# Stepwise substitutions in a nanobody against a UPF0033 domain

The target is a bacterial UPF0033 domain-containing protein, and the sequence used here may be a single domain of it.

Target sequence: MQTLDLTGLKCPLPILRAKKALATLDSGATLTILATDPGAPADFAAFCHHTGHELLQSSEANGVFTLVLKRK

The binder is a nanobody (VHH) of 124 residues.

Starting sequence: QVQLQESGGGLVQPGGSLRLSCAASGFTLDDADMSWVRQAPGEGREWVSDIFAGGFFTFYADSVKGRFTIARDNVKNTLYLLMDSLKSDDTAVYYCARYSDYDYNDDGLEYDHWGQGTQVTVSS

Predicted complex (target, then binder):
């Protein structure tokens, strides 16, 4: 499991950084994203839908989104 | 060899429109994540818009949302920036740029190729 802290980054950087990180992972591996960009939950949901990765979890606490992605 | 060549800039009045083009060679545009970046006189570079490989994801800076549209023609291997409702603050040299493919050895560089730029001037 790998965690990528993308808090403070604005669109499109969270998606771009996550895309690069996912490319290094084996199929089935998970990546946990921390983000504060308000658009991040929707952006990651759309990203996973179109790429074939899975969005396993999307939650928020104290202004920080936690998104768990699974490499296709 | 990878090359990017911008065109379509010019002088335009406020409220006007322009379409910028970026002809790409040496790689397939649809396989790349691409960006438009501008630089106004005496200022640093300002990110404008991205389109990711496959073309489904597009992103815009707040300063241009609703006015600019990024697009791509995969047959012509050409990237576009459609600029509407231009303002004097949009005056800049506009560059297209290609994001580097993911490479752990790429020390902080986000773009691996830049075009030479095309001047857009919005004068009142």
């Amino acid at each position: 499991m790998q965690t990528l802290d993308l808090t403070g980054l604005k669109c499109p950087l969270p998606i771009l950084r996550a895309k690069k990180a996912l490319a290094t992972l084996d199929s089935g591996a998970t990546l946990t994203i921390l983000a504060t960009d308000p658009g991040a939950p929707a952006d990651f949901a759309a990203f996973c839908h179109h790429t074939g990765h899975e969005l396993l979890q999307s939650s928020e606490a104290n202004g920080v989104f936690t998104l768990v992605l699974k490499r296709k | 060899q990878v090359q990017l060549q911008e065109s379509g800039g010019g002088l335009v009045q406020p409220g006007g429109s322009l379409r910028l083009s970026c002809a790409a060679s040496g790689f397939t545009l649809d396989d790349a994540d691409m960006s438009w970046v501008r630089q106004a006189p005496g200022e640093g570079r300002e990110w404008v818009s991205d389109i990711f490989a496959g073309g489904f994801f597009t992103f815009y800076a707040d300063s241009v949302k609703g006015r600019f549209t990024i697009a791509r023609d995969n047959v012509k291997n050409t990237l576009y920036l459609l600029m509407d409702s231009l303002k004097s603050d949009d005056t800049a040299v506009y560059y297209c740029a290609r994001y580097s493919d993911y490479d752990y050895n790429d020390d902080g560089l986000e773009y691996d190729h830049w075009g030479q730029g095309t001047q857009v001037t919005v004068s009142s």

The site on the target has two parts. One runs from a loop (L9, K10, C11, P12) into a helix carrying hydrophobic L13, I15 and L16 and basic R17, K19 and K20. The other is a helical patch of D43, A46, F47, H50 and T51.

All structures and outcomes here are computed, with predicted interface scores standing in for measured affinities. Each step is compared with the parent sequence, the best design up to that point. Numbering is sequential along each chain and follows no antibody scheme. In the steps, residues belong to the binder unless marked as the target's. The starting design has no reliably predicted pose.

## 1. F56Y

F56Y leaves predicted binding about the same. The substitution adds a hydroxyl to a CDR2 ring, and the resulting tyrosine only grazes target H50. The starting design remains the parent sequence.

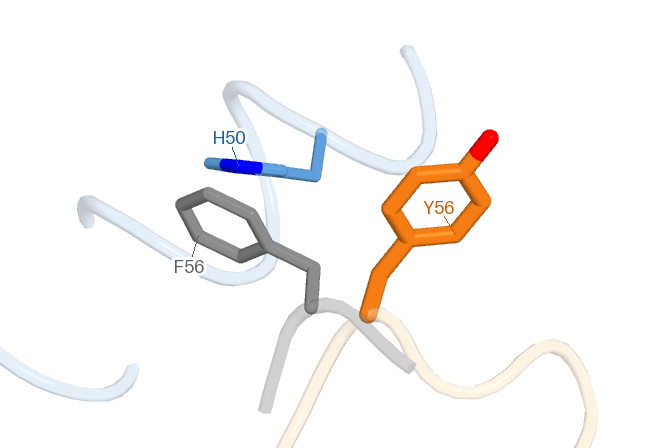
F56Y beside target H50, with the old side chain in gray, the new one in orange and target residues in blue. Each close-up shows one of several predicted models, with close polar atoms joined by dashes; only those that persist from model to model count as bonds in the text.

## 2. F57L+Y102F+Y104D

By the score, F57L+Y102F+Y104D is about level with the parent sequence. L57 in CDR2 rests against target A46 and F47, a reasonable setting for a hydrophobic side chain. In CDR3, F102 brushes target K20 and D104 finds no lasting partner. None of the three is kept.

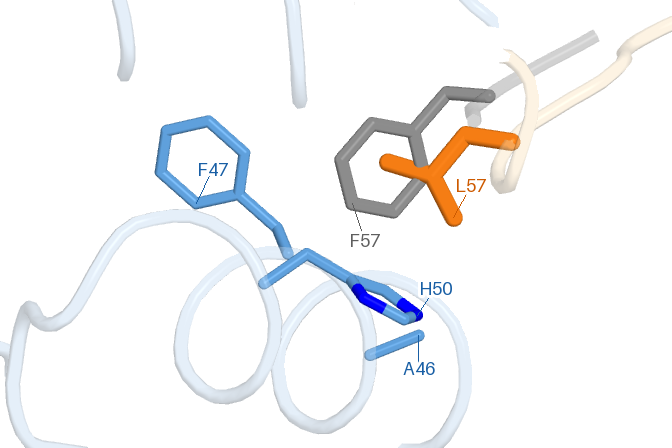
F57L with target A46, F47 and H50.

## 3. F52R+F56H

F52R+F56H is predicted to weaken binding. Two CDR2 phenylalanines give way to more polar side chains, which may remove useful hydrophobic surface. Neither design has a dependable pose, so contacts cannot explain the result. The pair is dropped.

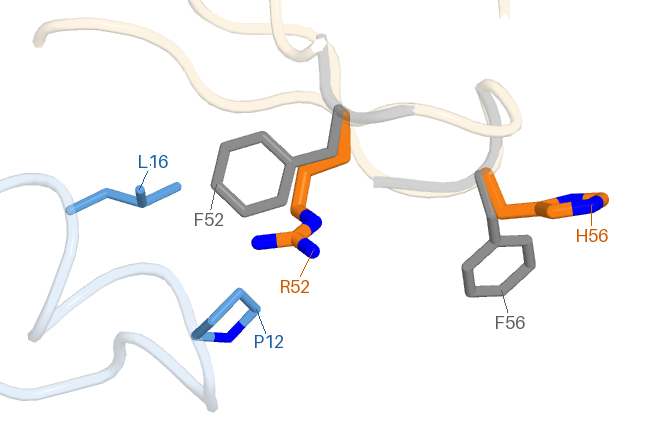
F52R+F56H with target P12 and L16, the old binder laid onto the new pose.

## 4. Y99R

Y99R is predicted to strengthen binding. Where the parent sequence has no settled pose, the new CDR3 arginine lies against target L16. Arginine has a flexible hydrocarbon stem that can pack on leucine, and it may fit here more easily than a rigid ring. The gain belongs to this substitution alone, and it enters the parent sequence.

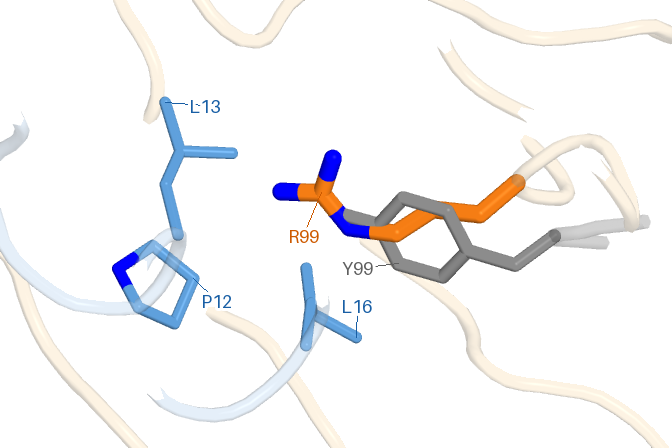
Y99R with target P12, L13 and L16.

## 5. F57G+D101A

With F57G+D101A, predicted binding is weaker. F57 covers target A46, F47 and H50, whereas glycine only skims target H50. A101 in CDR3 loses the aspartate's faint contact with target K20.

The neighbours adjust: F52 reaches target F47, F56 reaches target T51, and F59 leaves target C11 and P12 for target D43. Uncovering the helical patch is a plausible cause of the loss, though neither substitution is isolated. Both are discarded.

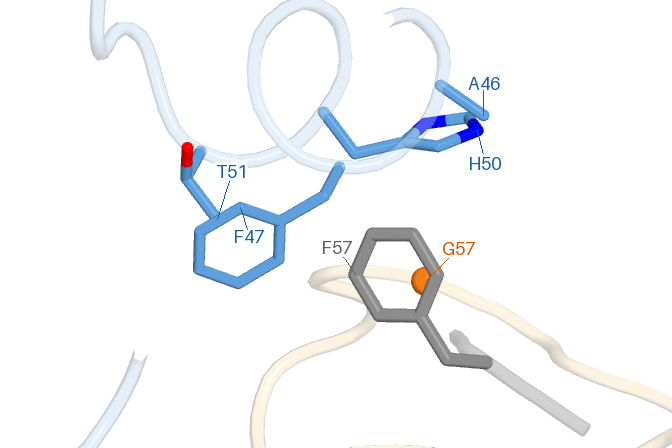
F57G with target A46, F47, H50 and T51.

## 6. D107S+G108R

D107S+G108R is superior by the score. Position 107 in CDR3 has no stable target contact before or after, and R108 does not retain the glycine's light touch on target L13. Elsewhere, F52 gains packing against target P12.

These contacts explain little. Replacing a flexible glycine and removing a negative charge may change the shape the loop prefers. Both substitutions are carried forward.

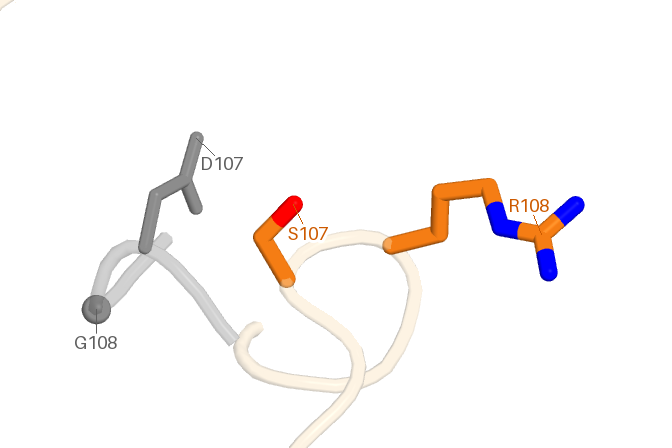
D107S+G108R, the old binder laid onto the new pose, with no target residue near enough to draw.

## 7. F52W+F56Y+S100D

F52W+F56Y+S100D is predicted to diminish binding. W52 still meets target I15, L16 and K19 but loses target P12. Y56 adds a hydrogen bond to its packing on target H50, and position 100 in CDR3 keeps its backbone hydrogen bond to target K20. F57 trades target A46 for target T51, while E110 settles against target L13.

The larger tryptophan may push CDR2 out of position, although its effect cannot be separated from the others. The parent sequence stays as it is.

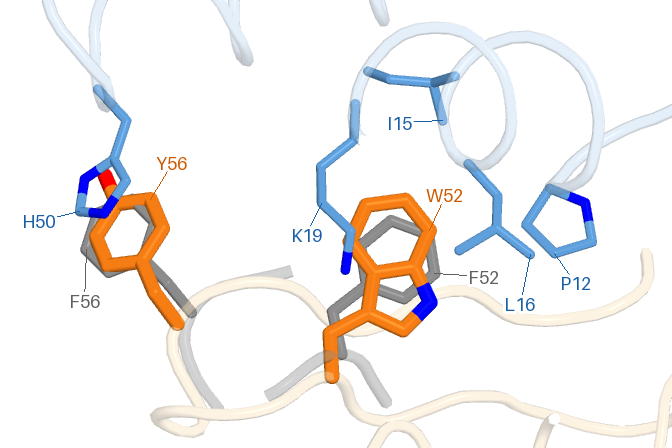
F52W and F56Y with target P12, I15, L16, K19 and H50.

## 8. F57V+R99I+Y102D

Predicted binding is much weaker with F57V+R99I+Y102D. Valine gives up the phenylalanine's packing on target A46, F47 and H50, leaving a glancing contact with the histidine. I99 still packs against target L16, and position 102 stays marginal at target K20.

F52 loses target P12, and new packing elsewhere does not compensate: F59 on target D43, Y104 on target K20 and L109 on target L13. As in step 5, a short residue at 57 may fail to cover the patch, and losing R99 may add to the cost. The set is rejected.

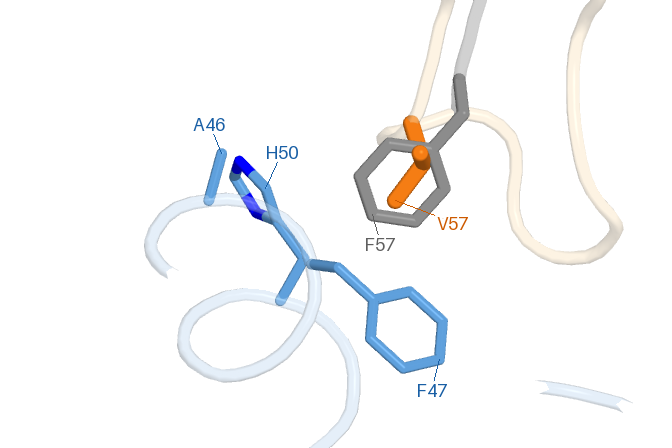
F57V with target A46, F47 and H50.

## 9. F57M

F57M makes essentially no difference to predicted binding. Methionine preserves the packing on target A46, F47 and H50 and extends to target I15, while F52 loses target P12. A long, flexible hydrophobic chain appears able to stand in for the ring. The parent sequence keeps F57.

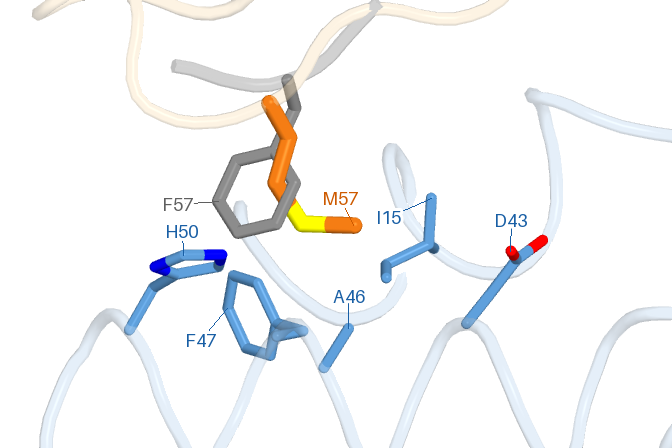
F57M with target I15, D43, A46, F47 and H50.

## 10. F56Y+F57M+Y104I

F56Y+F57M+Y104I is predicted to boost binding. F56 packs only on target H50, whereas Y56 spreads across target F47, H50 and T51. M57 covers the same residues as F57. I104 lightly meets target R17, where Y104 has no steady partner, and F52 again loses target P12.

F56Y alone is neutral on the starting design, as is F57M in step 9. The gain may therefore come from Y104I, from Y56 in its new context, or from the combination. All three join the parent sequence.

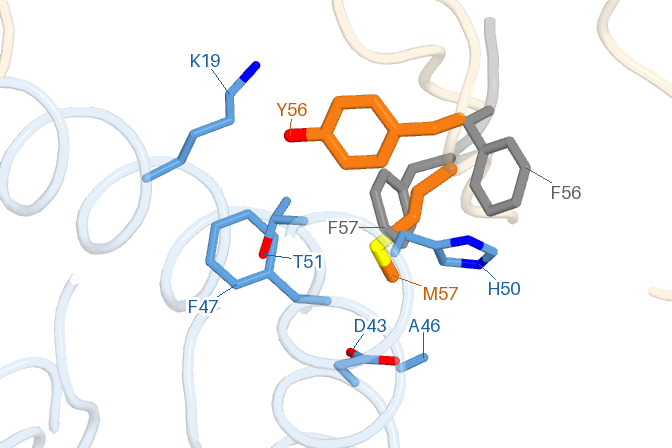
F56Y and F57M with target K19, D43, A46, F47, H50 and T51.

## 11. D33L+F52V+D101W

D33L+F52V+D101W is far inferior by the score. In the parent sequence, D33 in CDR1 packs on target L16 and forms a salt bridge with target K19. F52 lies against target I15, L16 and K19, and D101 grazes target K20.

The variant can no longer be placed with confidence. Leucine cannot replace the salt bridge, which makes D33L a likely contributor, but the other substitutions may also matter. None is retained.

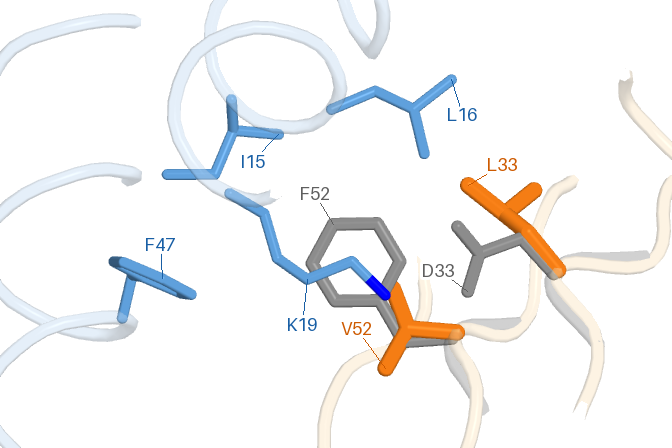
D33L and F52V with target I15, L16, K19 and F47, the variant laid onto the earlier design's pose.

## 12. F52L

With F52L, predicted binding is stronger. The phenylalanine packs against target I15, L16 and K19, while leucine only brushes them, so added contact does not explain the gain. A somewhat smaller hydrophobic residue may let the surrounding interface seat more comfortably. L52 is carried forward.

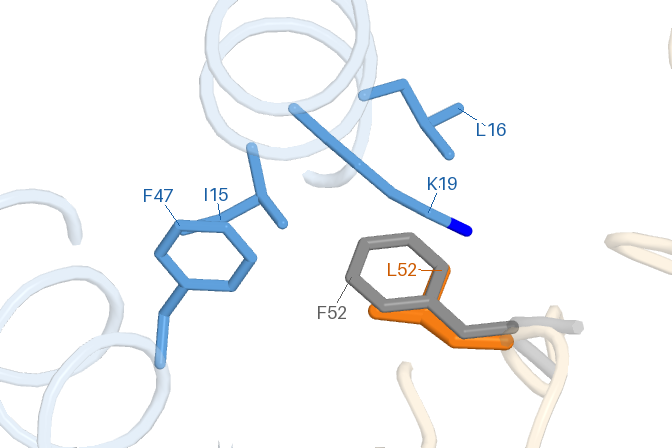
F52L with target I15, L16, K19 and F47.

## 13. D101K+E110V

D101K+E110V is predicted to weaken binding sharply. Both CDR3 acids make only slight contacts, D101 with target K20 and E110 with target L13, and their replacements make no lasting ones. L109 gains packing on target P12 and L13, while D50 loses target P12.

Removing two acids and adding a lysine may be electrostatically costly near the target's basic helix, even with little direct contact. The parent sequence is unchanged.

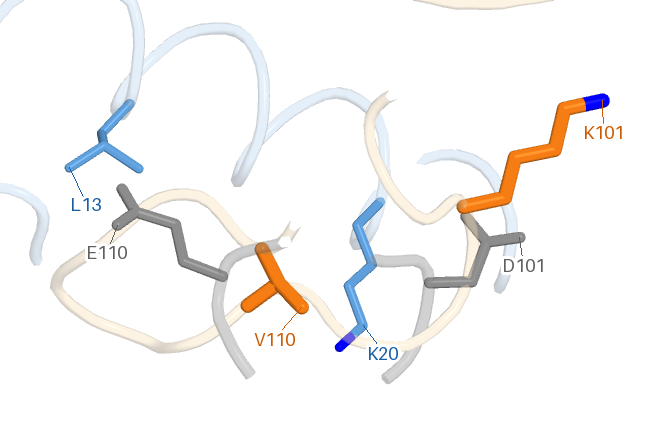
D101K+E110V with target L13 and K20.

## 14. D33S+M57L+D103I

D33S+M57L+D103I gives much weaker predicted binding. S33 loses both the salt bridge to target K19 and the packing on target L16. L57 keeps target A46 and F47 and gains target I15, but gives up target D43 and H50. I103 in CDR3 loses a faint contact with target K20.

Nearby, Y56 loses its backbone hydrogen bond to target H50 and its packing on target T51, while F59 picks up target D43. As in step 11, a large drop accompanies removal of D33, which suggests, without proving, that the salt bridge matters. The variant is set aside.

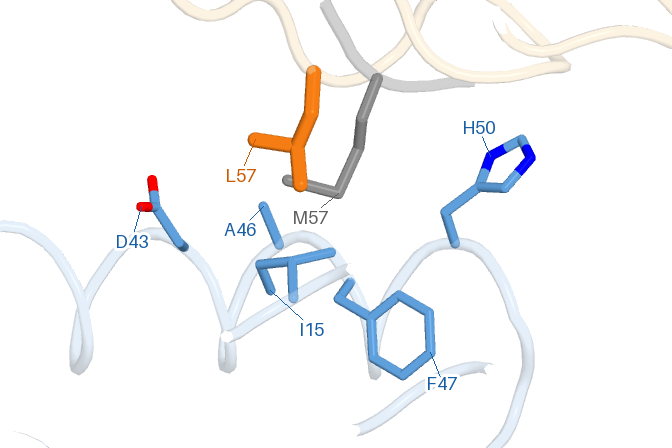
M57L with target I15, D43, A46, F47 and H50.

## 15. N105S+E110D+Y111F

N105S+E110D+Y111F is predicted to strengthen binding. These CDR3 residues do little directly: S105 now skims target L13 and R17, D110 loses a light contact with target L13, and position 111 still has no stable partner.

The larger changes are next door. D103 makes a backbone hydrogen bond to target K20, I104 packs on target R17 and D106 on target L9. The substitutions may reshape the loop so that these neighbours fit better. All three enter the parent sequence.

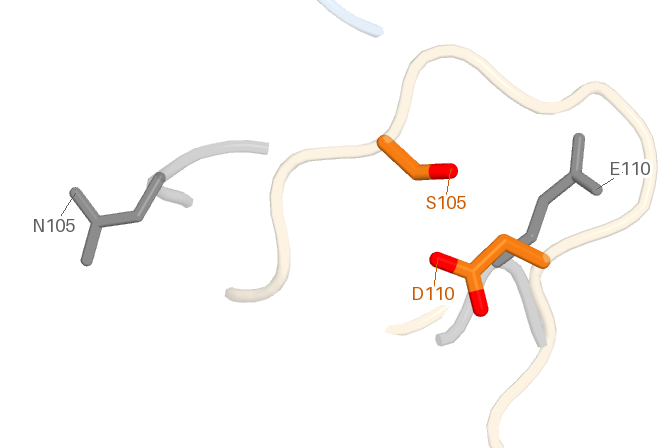
N105S and E110D, the old binder laid onto the new pose, with no target residue near enough to draw.

## 16. F59K

F59K is predicted to diminish binding greatly. F59 in CDR2 sits against target C11, P12 and I15. Lysine retains target C11 and P12 but leaves target I15 to pack and form a salt bridge with target D43. M57 gains target I15, and Y56 loses its backbone hydrogen bond to target H50.

The new charge pair seems a poor exchange for an aromatic ring on this nonpolar surface. F59 stays.

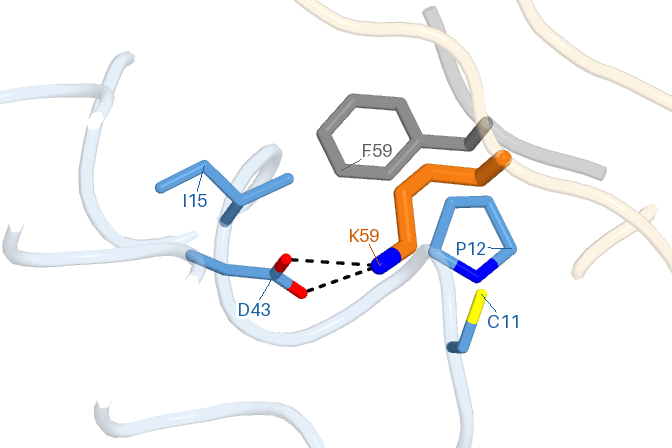
F59K with target C11, P12, I15 and D43.

## 17. D50W+D103Y+R108E

By the score, D50W+D103Y+R108E is far inferior. W50 in CDR2 keeps target P12 and adds target L16, but Y103 loses the backbone hydrogen bond to target K20. In the parent sequence, R108 by now packs on target L13 and hydrogen-bonds to the backbone of target C11, and glutamate does neither.

D106 also loses target L9. R99 gains a hydrogen bond to the backbone of target L16 but comes close to the like charge of target K20. Crowding at 50 and a loosened CDR3 could both contribute. The set is not kept.

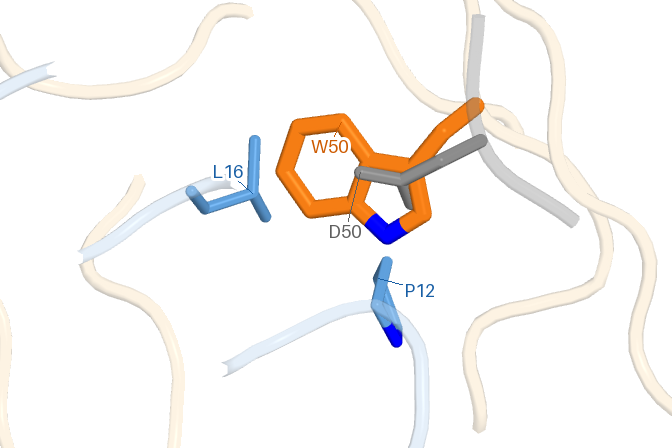
D50W with target P12 and L16.

## 18. L52H+S105D+S107D

Predicted binding is much weaker with L52H+S105D+S107D. H52 packs on target L16 in place of leucine's light contacts with target I15, L16 and K19. D105 loses touch with target L13 and R17, while D107 swaps a slight contact with target L13 for a salt bridge to target R17.

L109 gains target L13, but D50 loses target P12, D106 loses target L9, and S100 loses its backbone hydrogen bond to target K20. The disruption apparently outweighs the new salt bridge, with no single substitution identifiable as the cause. The parent sequence stands.

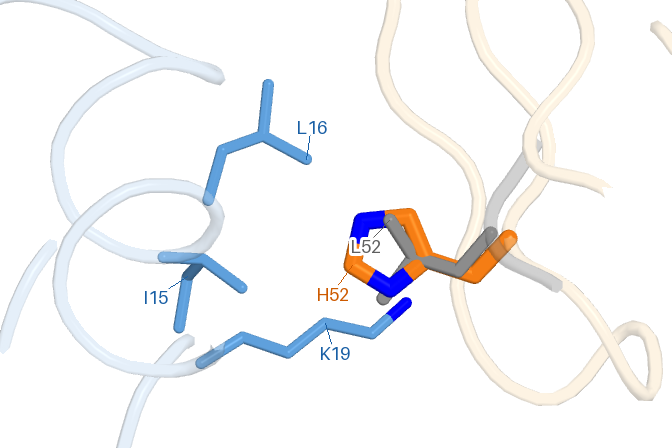
L52H with target I15, L16 and K19.

## The resulting design

The best design overall comes from step 15 and carries F52L+F56Y+F57M+Y99R+Y104I+N105S+D107S+G108R+E110D+Y111F. Its predicted binding is far stronger than the starting design's, and its interface is modelled with confidence.

Final sequence: QVQLQESGGGLVQPGGSLRLSCAASGFTLDDADMSWVRQAPGEGREWVSDILAGGYMTFYADSVKGRFTIARDNVKNTLYLLMDSLKSDDTAVYYCARRSDYDISDSRLDFDHWGQGTQVTVSS

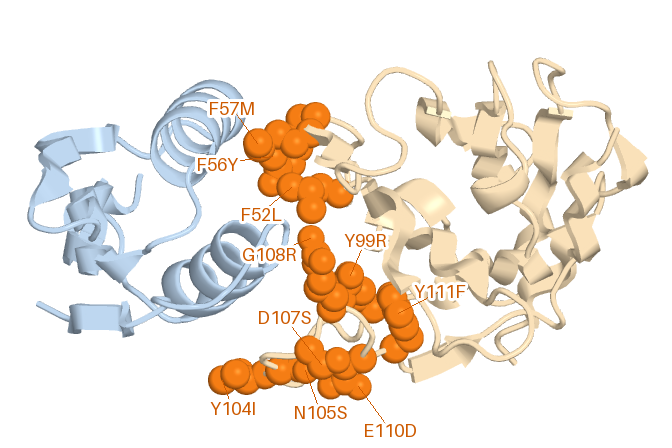
The whole final complex, with the target in pale blue, the binder in pale orange and side chains that differ from the start as orange spheres.

## What the predictions favor

Around target C11 and P12, the predictions favor aromatic packing, supplied by F59 and framework W47, with D50 also against target P12. On the helical patch around target F47 and H50, they favor an aromatic residue at 56 and a hydrophobic one with reach at 57, either methionine or phenylalanine. Near target L16, leucine is preferred to phenylalanine at 52, and arginine to tyrosine at 99, each shown by a single substitution.

Along the target's basic helix, the favored design places its acids precisely: D33 pairs with target K19, and D106 with target R17. CDR3 adds backbone hydrogen bonds from S100 and D103 to target K20, packing of I104 on target R17, and contacts from R108 to target C11 and L13.

The clearest substitution to avoid is lysine at 59. On the less direct evidence of combined substitutions, the predictions also disfavor removing D33, shortening 57 to glycine or valine, placing tryptophan at 50 or 52, making 52 polar, and stripping acids from 101 and 110. A new salt bridge or hydrogen bond does not ensure stronger predicted binding when established contacts are lost along with it.